# Side-chain swaps in an antibody against a Pseudomonas glyoxalase superfamily protein

The starting design is an antibody Fv seated on a largely helical face of its target, a glyoxalase superfamily protein from Pseudomonas veronii. All structures and binding effects here are computed, not measured, and may be mistaken.

Target: MTTIETLKSQAKRLRTHLSANNIPLSHSQTLEAVAVMHGHRDWNTVSAMSKVAALQQEREPLMVYVTPDTSADELRGDVENLLRRAPMVIRFRLDTRITFEQARFARSVATEVEHVGVKVEFDSPL

Starting design: VH: QVQLVQSGAEVKKPGASVKVSCKASGYTFTNYYISWVRQAPGQGLEWMGWIDPDDGKTSYNQKLQGRVTMTTDTSTSTAYMELRSLRSDDTAVYYCARGTVPSFFAAAYWGQGTLVTVSS VL: DIVMTQSPDSLAVSLGERATINCKSSQSLTLPILQKDLLTWYQQKPGQPPKLLIYWASTRASGVPDRFSGSGSGTDFTLTISSLQAEDVAVYYCQSTYKKILTFGQGTKLEIK

Predicted complex (target, then binder):
């Protein structure tokens, strides 16, 4: 996946190469060229898409799956790993085959996630 | 960047009410709790409560229950704290604050403070 | 209700020396499953809002110098400034989060000796 920072890096390298060969482009012109090379209309389009993606990423939930094979330690570890990614929302998906005790424990973990202040969602059954 | 800008200083008489505003910018307003904290002159910090702008849920310091109401206006990204039946010991600087990720109740961002003076 | 008690109420420390501030909670602040201690430290200078230093007992907030560290678990917590600088003169507060209720300690005033 090509990020806006990758495109900026490509523009910087391209400008350096062109300058070394007596083809001076401005920073703005080089950004426009890189945008077109990647199939975008212009740099304003790339910038707008990057802003939209950043806003959507901010709210995107991180998923925890609980299956009949998921141990209490595995669930705890999975949630701890997700918390290190600084999530806004953690969404729990509970397999319909899990025991009552597994569901109860998952809800206890979710309660502690909420006490940290991270929002919790439970996915609809599939 | 993230900013919390509060309304200006207020002078009130005992028995009146005050409503302090906190306008947020630089982040998605509904994604974060807003806490209100006050500090009387020369005293420590006292948590008043928080509001979740996403669903309007609140939690208040029990000592203030019945006198405080926290609300938000998501269309203007503004949080409000109203304190009623003011007494002279409500004289304080009132702050709004927003938490940090992933510890949403650890306040990384603070408003500039609003001095509310309650005097006869 | 949670009671948060800081000690000492004030201290004076020479530049470059270690400052230690203690905070005690009347209830354990440890999340039993996730093993996170919901204890936060703030610094406040006169006329300014508080500044976040430490969250989860020991995690330094962004932009906070390495000389600030937090330790402890359960009910007993410590803020340490390893080499005191002139700009560290402030009042320091601990804050608990317990079942989404926030409580501040009374504060500790730190001065240069």
């Amino acid at each position: 996946m090509t990020t806006i920072e990758t495109l900026k890096s490509q523009a910087k390298r391209l400008r350096t190469h062109l300058s070394a060969n007596n083809i001076p482009l401005s920073h703005s012109q080089t950004l426009e060229a890189v945008a077109v090379m990647h199939g975008h209309r212009d740099w304003n389009t790339v910038s707008a898409m990057s802003k939209v993606a950043a806003l959507q990423q901010e709210r995107e939930p991180l998923m925890v799956y609980v299956t009949p094979d998921t141990s209490a330690d595995e669930l705890r570890g999975d949630v701890e790993n997700l918390l290190r990614r600084a999530p806004m929302v953690i969404r729990f998906r509970l397999d319909t085959r899990i025991t009552f005790e597994q569901a109860r424990f998952a809800r206890s973990v979710a309660t502690e996630v909420e006490h940290v202040g991270v929002k919790v969602e439970f996915d609809s059954p599939l | 960047q993230v900013q919390l800008v509060q309304s200006g200083a207020e002078v009130k008489k005992p028995g009146a009410s005050v409503k302090v505003s906190c306008k947020a910018s630089g982040y998605t307003f509904t994604n974060y709790y807003i806490s209100w904290v006050r500090q009387a002159p020369g005293q420590g910090l006292e948590w008043m409560g928080w509001i979740d702008p996403d669903d309007g849920k609140t939690s208040y310091n029990q000592k203030l229950q019945g006198r405080v109401t926290m609300t938000t206006d998501t269309s203007t990204s503004t949080a409000y704290m109203e304190l009623r039946s003011l007494r002279s010991d409500d004289t304080a600087v009132y702050y709004c604050a927003r938490g940090t990720v992933p510890s949403f109740f650890a306040a990384a961002y603070w408003g500039q403070g609003t001095l509310v003076t309650v005097s006869s | 209700d949670i009671v948060m008690t800081q000690s000492p109420d004030s201290l004076a420390v020479s530049l470059g020396e270690r400052a230690t501030i203690n905070c005690k909670s009347s209830q354990s602040l440890t999340l039993p499953i996730l093993q996170k201690d919901l204890l936060t430290w703030y610094q406040q200078k006169p006329g300014q809002p508080p500044k976040l230093l430490i969250y989860w007992a020991s995690t330094r907030a962004s932009g906070v110098p390495d000389r600030f560290s937090g330790s402890g678990s359960g009910t007993d917590f410590t803020l340490t400034i390893s080499s005191l600088q002139a700009e560290d003169v402030a009042v320091y507060y601990c804050q608990s989060t317990y079942k989404k209720i926030l409580t501040f300690g009374q504060g500790t005033k730190l001065e240069i000796k």

H: and L: mark the heavy and light chains, each numbered sequentially; unprefixed residues belong to the target.

CDR-L1 lies against the helices carrying R76 and E112, while CDR-H3 covers M88 and V116 through V118. In CDR-H2, H:D52 and H:D54 form salt bridges with K119. Each variant is compared with the reference, the best design so far, initially this one.

## L:L31I

Q: L:L31, in CDR-L1, rests against E112. Is the L:L31I variant predicted to bind worse than the reference?

A: Yes, far worse. Isoleucine still touches E112, but neighboring L:P32 no longer does. Branching closer to the backbone may disturb the loop, though so small a contact change hardly explains the drop.

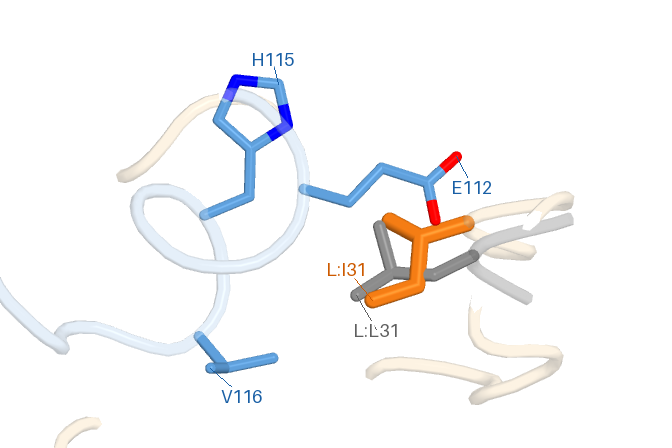
L:L31I beside E112, H115 and V116, with the old side chain gray, the new one orange and target residues blue. The close-ups each come from a single predicted structure, whose polar contacts are dashed; the text goes by what most predictions agree on, which may be fewer bonds.

## L:L34N

Q: L:L34 packs against V79, E112 and V113, and its backbone hydrogen-bonds to E112. With L:L34N, would the modelled complex be more or less stable?

A: Much less stable. The variant cannot be placed reliably, so its contacts are unknown. A polar amide is probably a poor replacement for leucine against two valines.

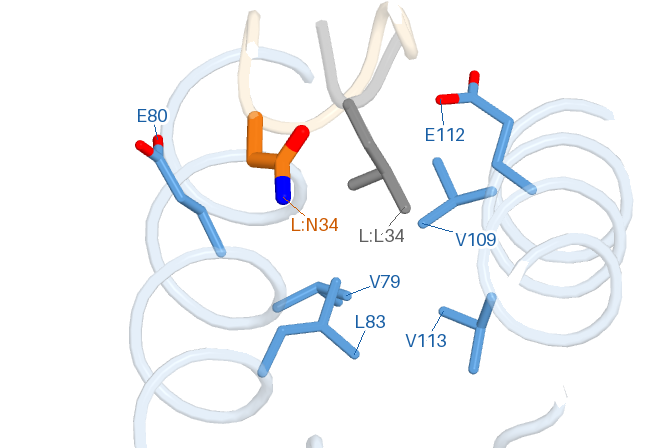
L:L34N with V79, E112 and V113.

## L:L31K

Q: Is L:L31K, another swap of the leucine against E112, bad news for predicted binding?

A: Yes, it's bad news. Lysine keeps that contact and hydrogen-bonds to H115, but H:F104 loses its backbone bond to V116, L:P32 leaves E112 and L:I33 leaves R76. As with isoleucine, the loop seems to sit differently without leucine.

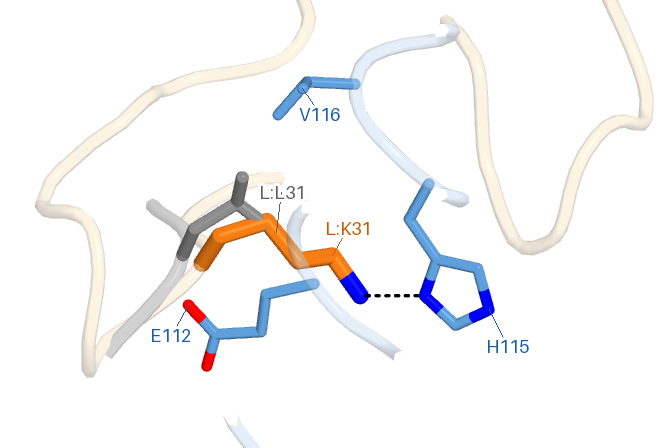
L:L31K near E112, H115 and V116.

## L:L38F+L:K100H

Q: L:L38 in CDR-L1 and L:K100 in CDR-L3 both touch H115. Does L:L38F+L:K100H reduce computed binding?

A: Yes, sharply. No dependable pose emerges. Two new rings might crowd H115, but this pair alone cannot assign blame.

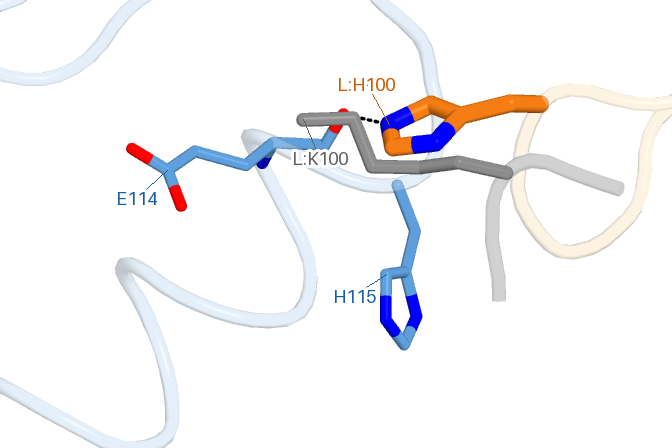
L:K100H next to E114 and H115.

## H:N31D+L:P32I

Q: H:N31, in CDR-H1, hydrogen-bonds to R59 and packs against it and M88; L:P32 touches E112. Is H:N31D+L:P32I predicted to be affinity-enhancing, affinity-reducing or affinity-neutral?

A: Affinity-reducing. The aspartate forms a salt bridge with R59 and keeps M88, and the isoleucine's backbone bonds to E112, but L:K100 loses H115. Removing proline may loosen CDR-L1 more than the new bonds repay.

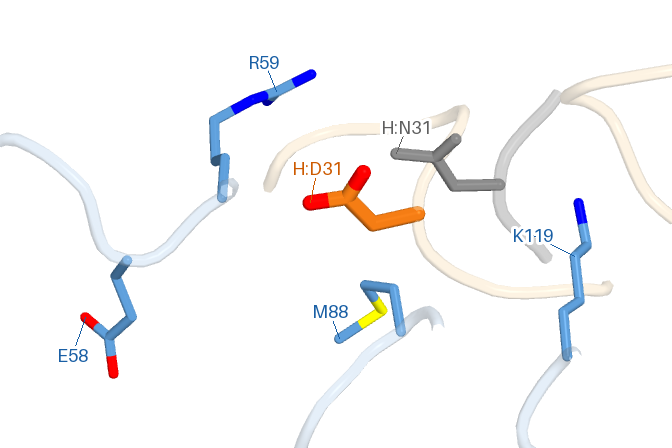
H:N31D among E58, R59, M88 and K119.

## L:L34Y

Q: How does L:L34Y, replacing the leucine against V79, E112 and V113, affect predicted affinity?

A: Affinity decreases. Tyrosine keeps V79 and E112, adds R76, E80 and V109, and hydrogen-bonds to the R76 backbone, yet loses V113. Together with asparagine, it suggests that a snug aliphatic fit matters more here than extra reach.

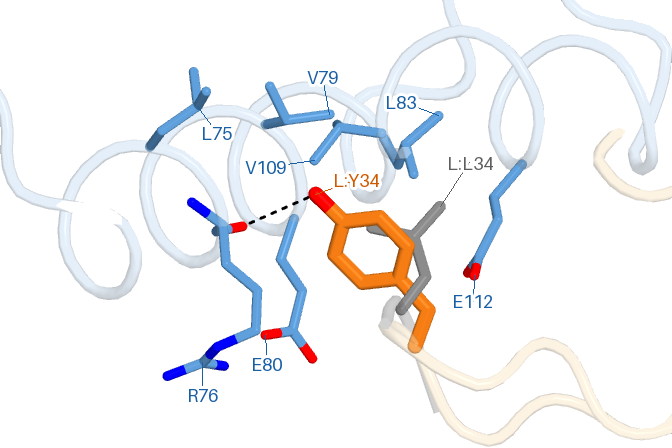
L:L34Y with R76, V79, E80, V109 and E112.

## H:N31D

Q: H:N31 contacts R59 and M88. Is H:N31D alone expected to bind worse than the reference?

A: No, they're comparable. Aspartate retains only M88, so the earlier salt bridge looks unreliable and this position's bond to R59 dispensable. That makes L:P32I the likelier cause of the pair's decline.

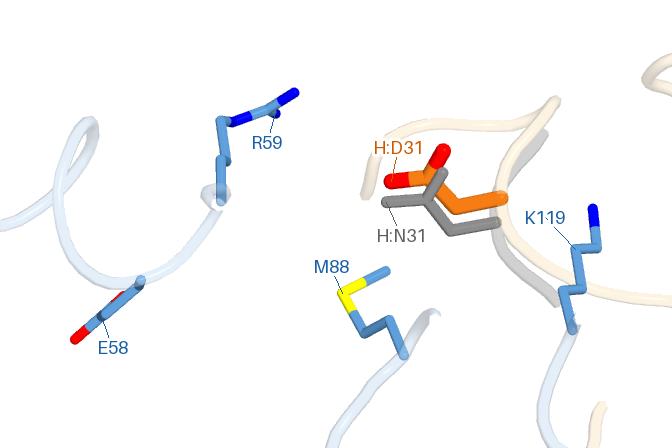
H:N31D near R59 and M88.

## L:K100H

Q: L:K100 lies against H115. With only L:K100H, would the modelled complex be more or less stable?

A: Less stable. Histidine still touches H115, and L:L31 now does too, so the contacts offer little explanation. Lysine's flexibility or charge may suit the area near E114. The steeper fall of the earlier pair suggests that L:L38F added harm.

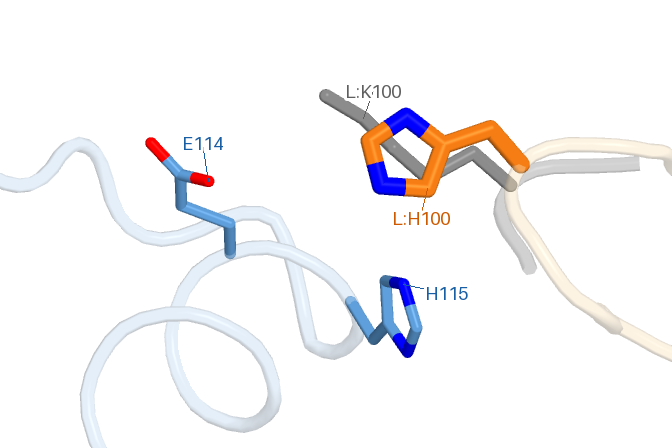
L:K100H beside E114 and H115.

## H:F104W+L:L31V

Q: H:F104, in CDR-H3, packs against M88, G117 and V118 and shares a backbone bond with V116; L:L31 touches E112. Is H:F104W+L:L31V bad news for predicted binding?

A: Yes, it's bad news. Tryptophan contacts only G117, shifting the backbone bond there, while valine keeps E112. New contacts elsewhere, including L:K36 and L:W56 with V116, don't compensate. The larger ring may fit poorly, or valine may share isoleucine's problem.

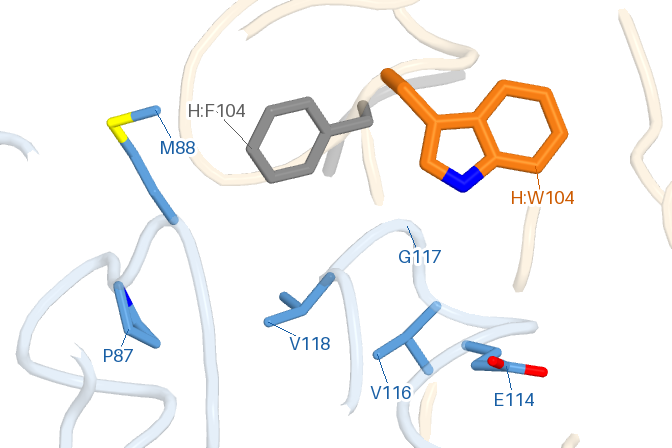
H:F104W with M88, V116, G117 and V118.

## L:L31V+L:K100Y

Q: L:L31 touches E112, and L:K100 touches H115. Does L:L31V+L:K100Y reduce computed binding?

A: Yes, greatly. Both contacts survive and tyrosine hydrogen-bonds to E114, but H:F104 loses V118 and its backbone bond to V116 while picking up K119. Light-chain changes apparently displace CDR-H3, though neither swap is isolated.

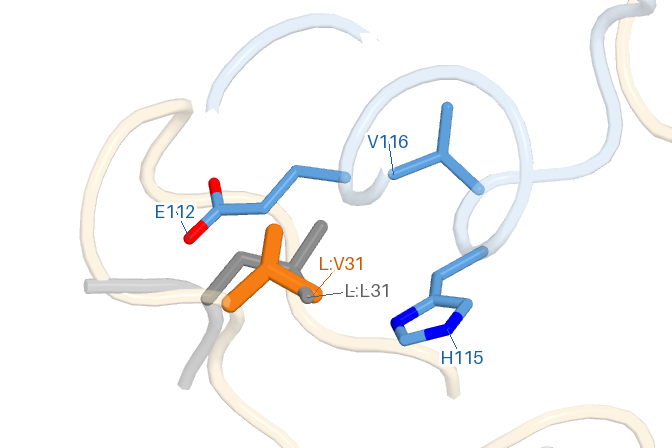
L:L31V near E112, H115 and V116.

## H:A106T

Q: H:A106, in CDR-H3, has no consistent contact with the target. Is H:A106T predicted to enhance affinity, reduce it or leave it alone?

A: It enhances affinity, and this variant becomes the reference. Threonine has no consistent target contact either, leaving the gain unexplained. It might steady the loop from within.

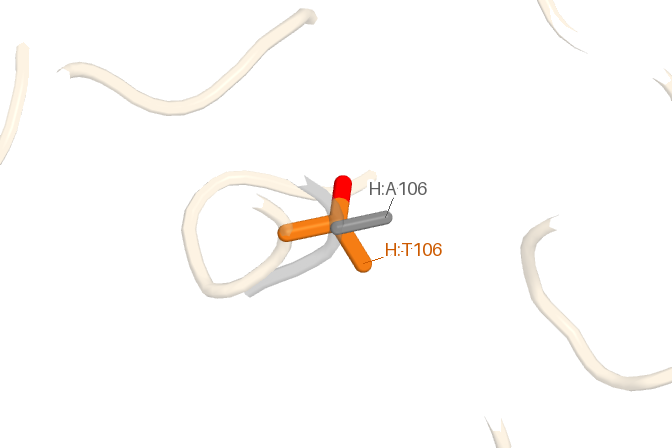
H:A106T, with no target residue close enough to draw.

## H:D52L+H:S103D

Q: H:D52 forms a salt bridge with K119, and H:S103 in CDR-H3 only grazes V116. What does H:D52L+H:S103D do to predicted affinity?

A: Affinity decreases. Leucine packs against M88 and the new aspartate against V116. H:D55 picks up K119, but H:D54 loses its bridge to R59 and H:Y32 leaves M88. Removing an acid from this basic patch is a plausible cost, though the swaps come together.

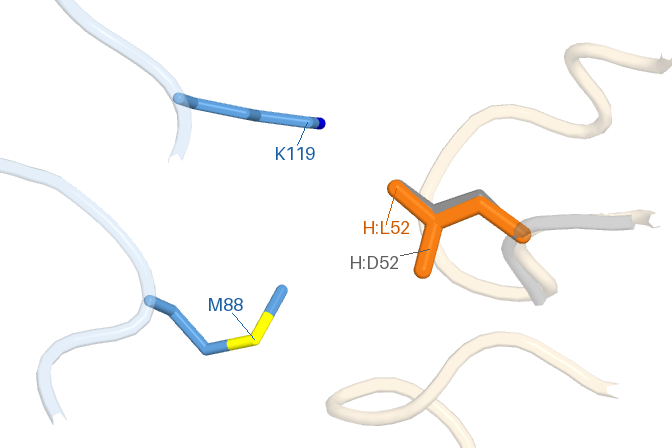
H:D52L near M88 and K119, with the old binder laid onto the new pose.

## H:V101P+L:I33A

Q: H:V101, in CDR-H3, touches A86 and M88. L:I33 packs against R76, F105, S108, V109 and E112, with backbone bonds to R76 and E112. Is H:V101P+L:I33A predicted to bind worse than the reference?

A: No, it's better, and both swaps join H:A106T in the reference. Proline trades M88 for R84, H:P102 reaches L83, and H:D55 bridges to K119. Alanine keeps both backbone bonds and still packs against F105, S108 and V109. Proline may stiffen CDR-H3, or alanine may ease CDR-L1's fit; their shares are unknown.

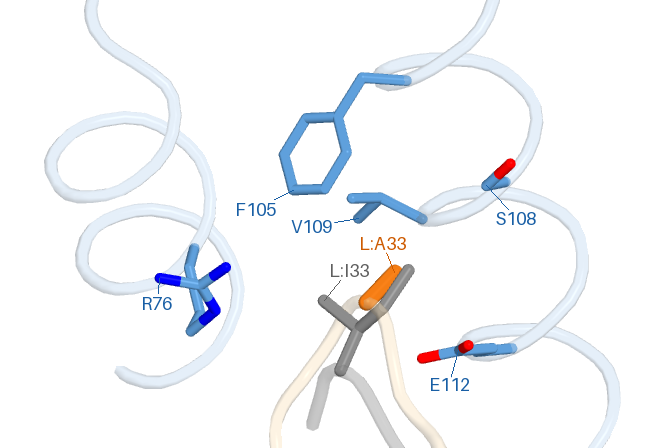
L:I33A among R76, F105, S108, V109 and E112.

## H:S103D+H:F104K

Q: H:S103 brushes V116, while H:F104 now packs against A86, G117 and V118 and keeps its backbone bond to V116. With H:S103D+H:F104K, would the modelled complex be more or less stable?

A: More stable, so both swaps are carried forward. Aspartate packs against V116. Lysine preserves G117, V118 and the backbone bond, and adds a hydrogen bond to the P87 backbone. A few light-chain contacts lapse, including L:L34 with V79. A slender chain with a polar tip may fit where bulky tryptophan struggled, although H:S103D could also contribute.

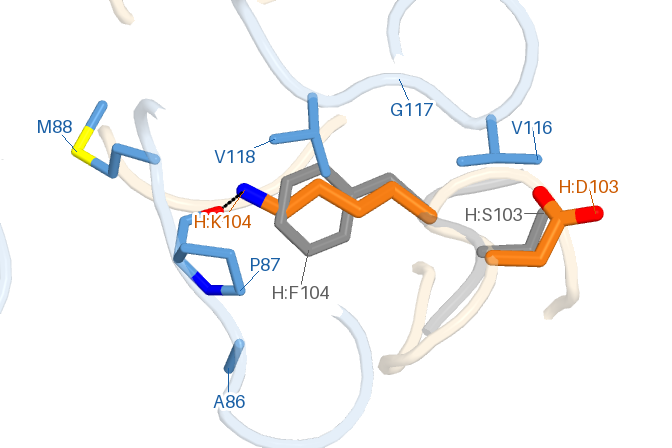
H:S103D+H:F104K with A86, P87, V116, G117 and V118.

## The resulting design

The best design carries H:V101P+H:S103D+H:F104K+H:A106T+L:I33A. It is predicted to bind far better than the start, with a confidently modelled interface.

Final design: VH: QVQLVQSGAEVKKPGASVKVSCKASGYTFTNYYISWVRQAPGQGLEWMGWIDPDDGKTSYNQKLQGRVTMTTDTSTSTAYMELRSLRSDDTAVYYCARGTPPDKFTAAYWGQGTLVTVSS VL: DIVMTQSPDSLAVSLGERATINCKSSQSLTLPALQKDLLTWYQQKPGQPPKLLIYWASTRASGVPDRFSGSGSGTDFTLTISSLQAEDVAVYYCQSTYKKILTFGQGTKLEIK

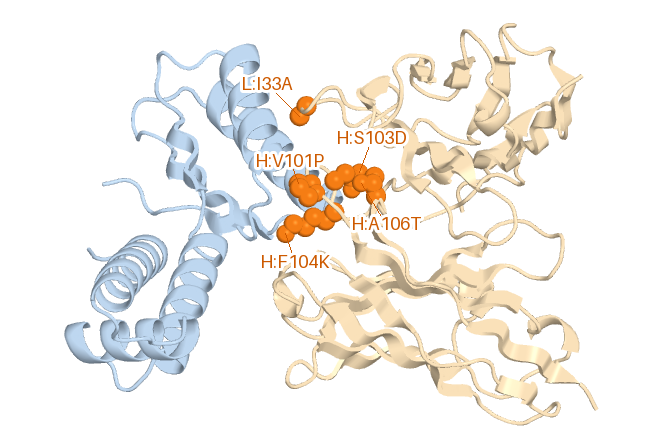
The whole final complex, with the target pale blue, the binder pale orange and side chains that differ from the start as orange spheres.

## What this target wants

The predictions favor a CDR-L1 that holds its backbone bonds to E112 and R76, with leucines at L:L31 and L:L34 and probably proline at L:P32. A small side chain suffices at L:A33, at least alongside H:P101. Near H115, they favor keeping L:K100 and L:L38.

In CDR-H3, they favor H:T106, H:P101 against R84 and A86, and the H:D103 and H:K104 pair, with the backbone bond to V116 intact. The basic patch of R59 and K119 is best met by the acids H:D52, H:D54 and H:D55, while H:N31 tolerates aspartate.

The models argue against branching near the backbone at L:L31, polar or aromatic replacements for L:L34, new rings around H115 and probably extra bulk at H:K104. A new hydrogen bond alone is no reason to keep a swap: several variants gain one and still lose predicted affinity.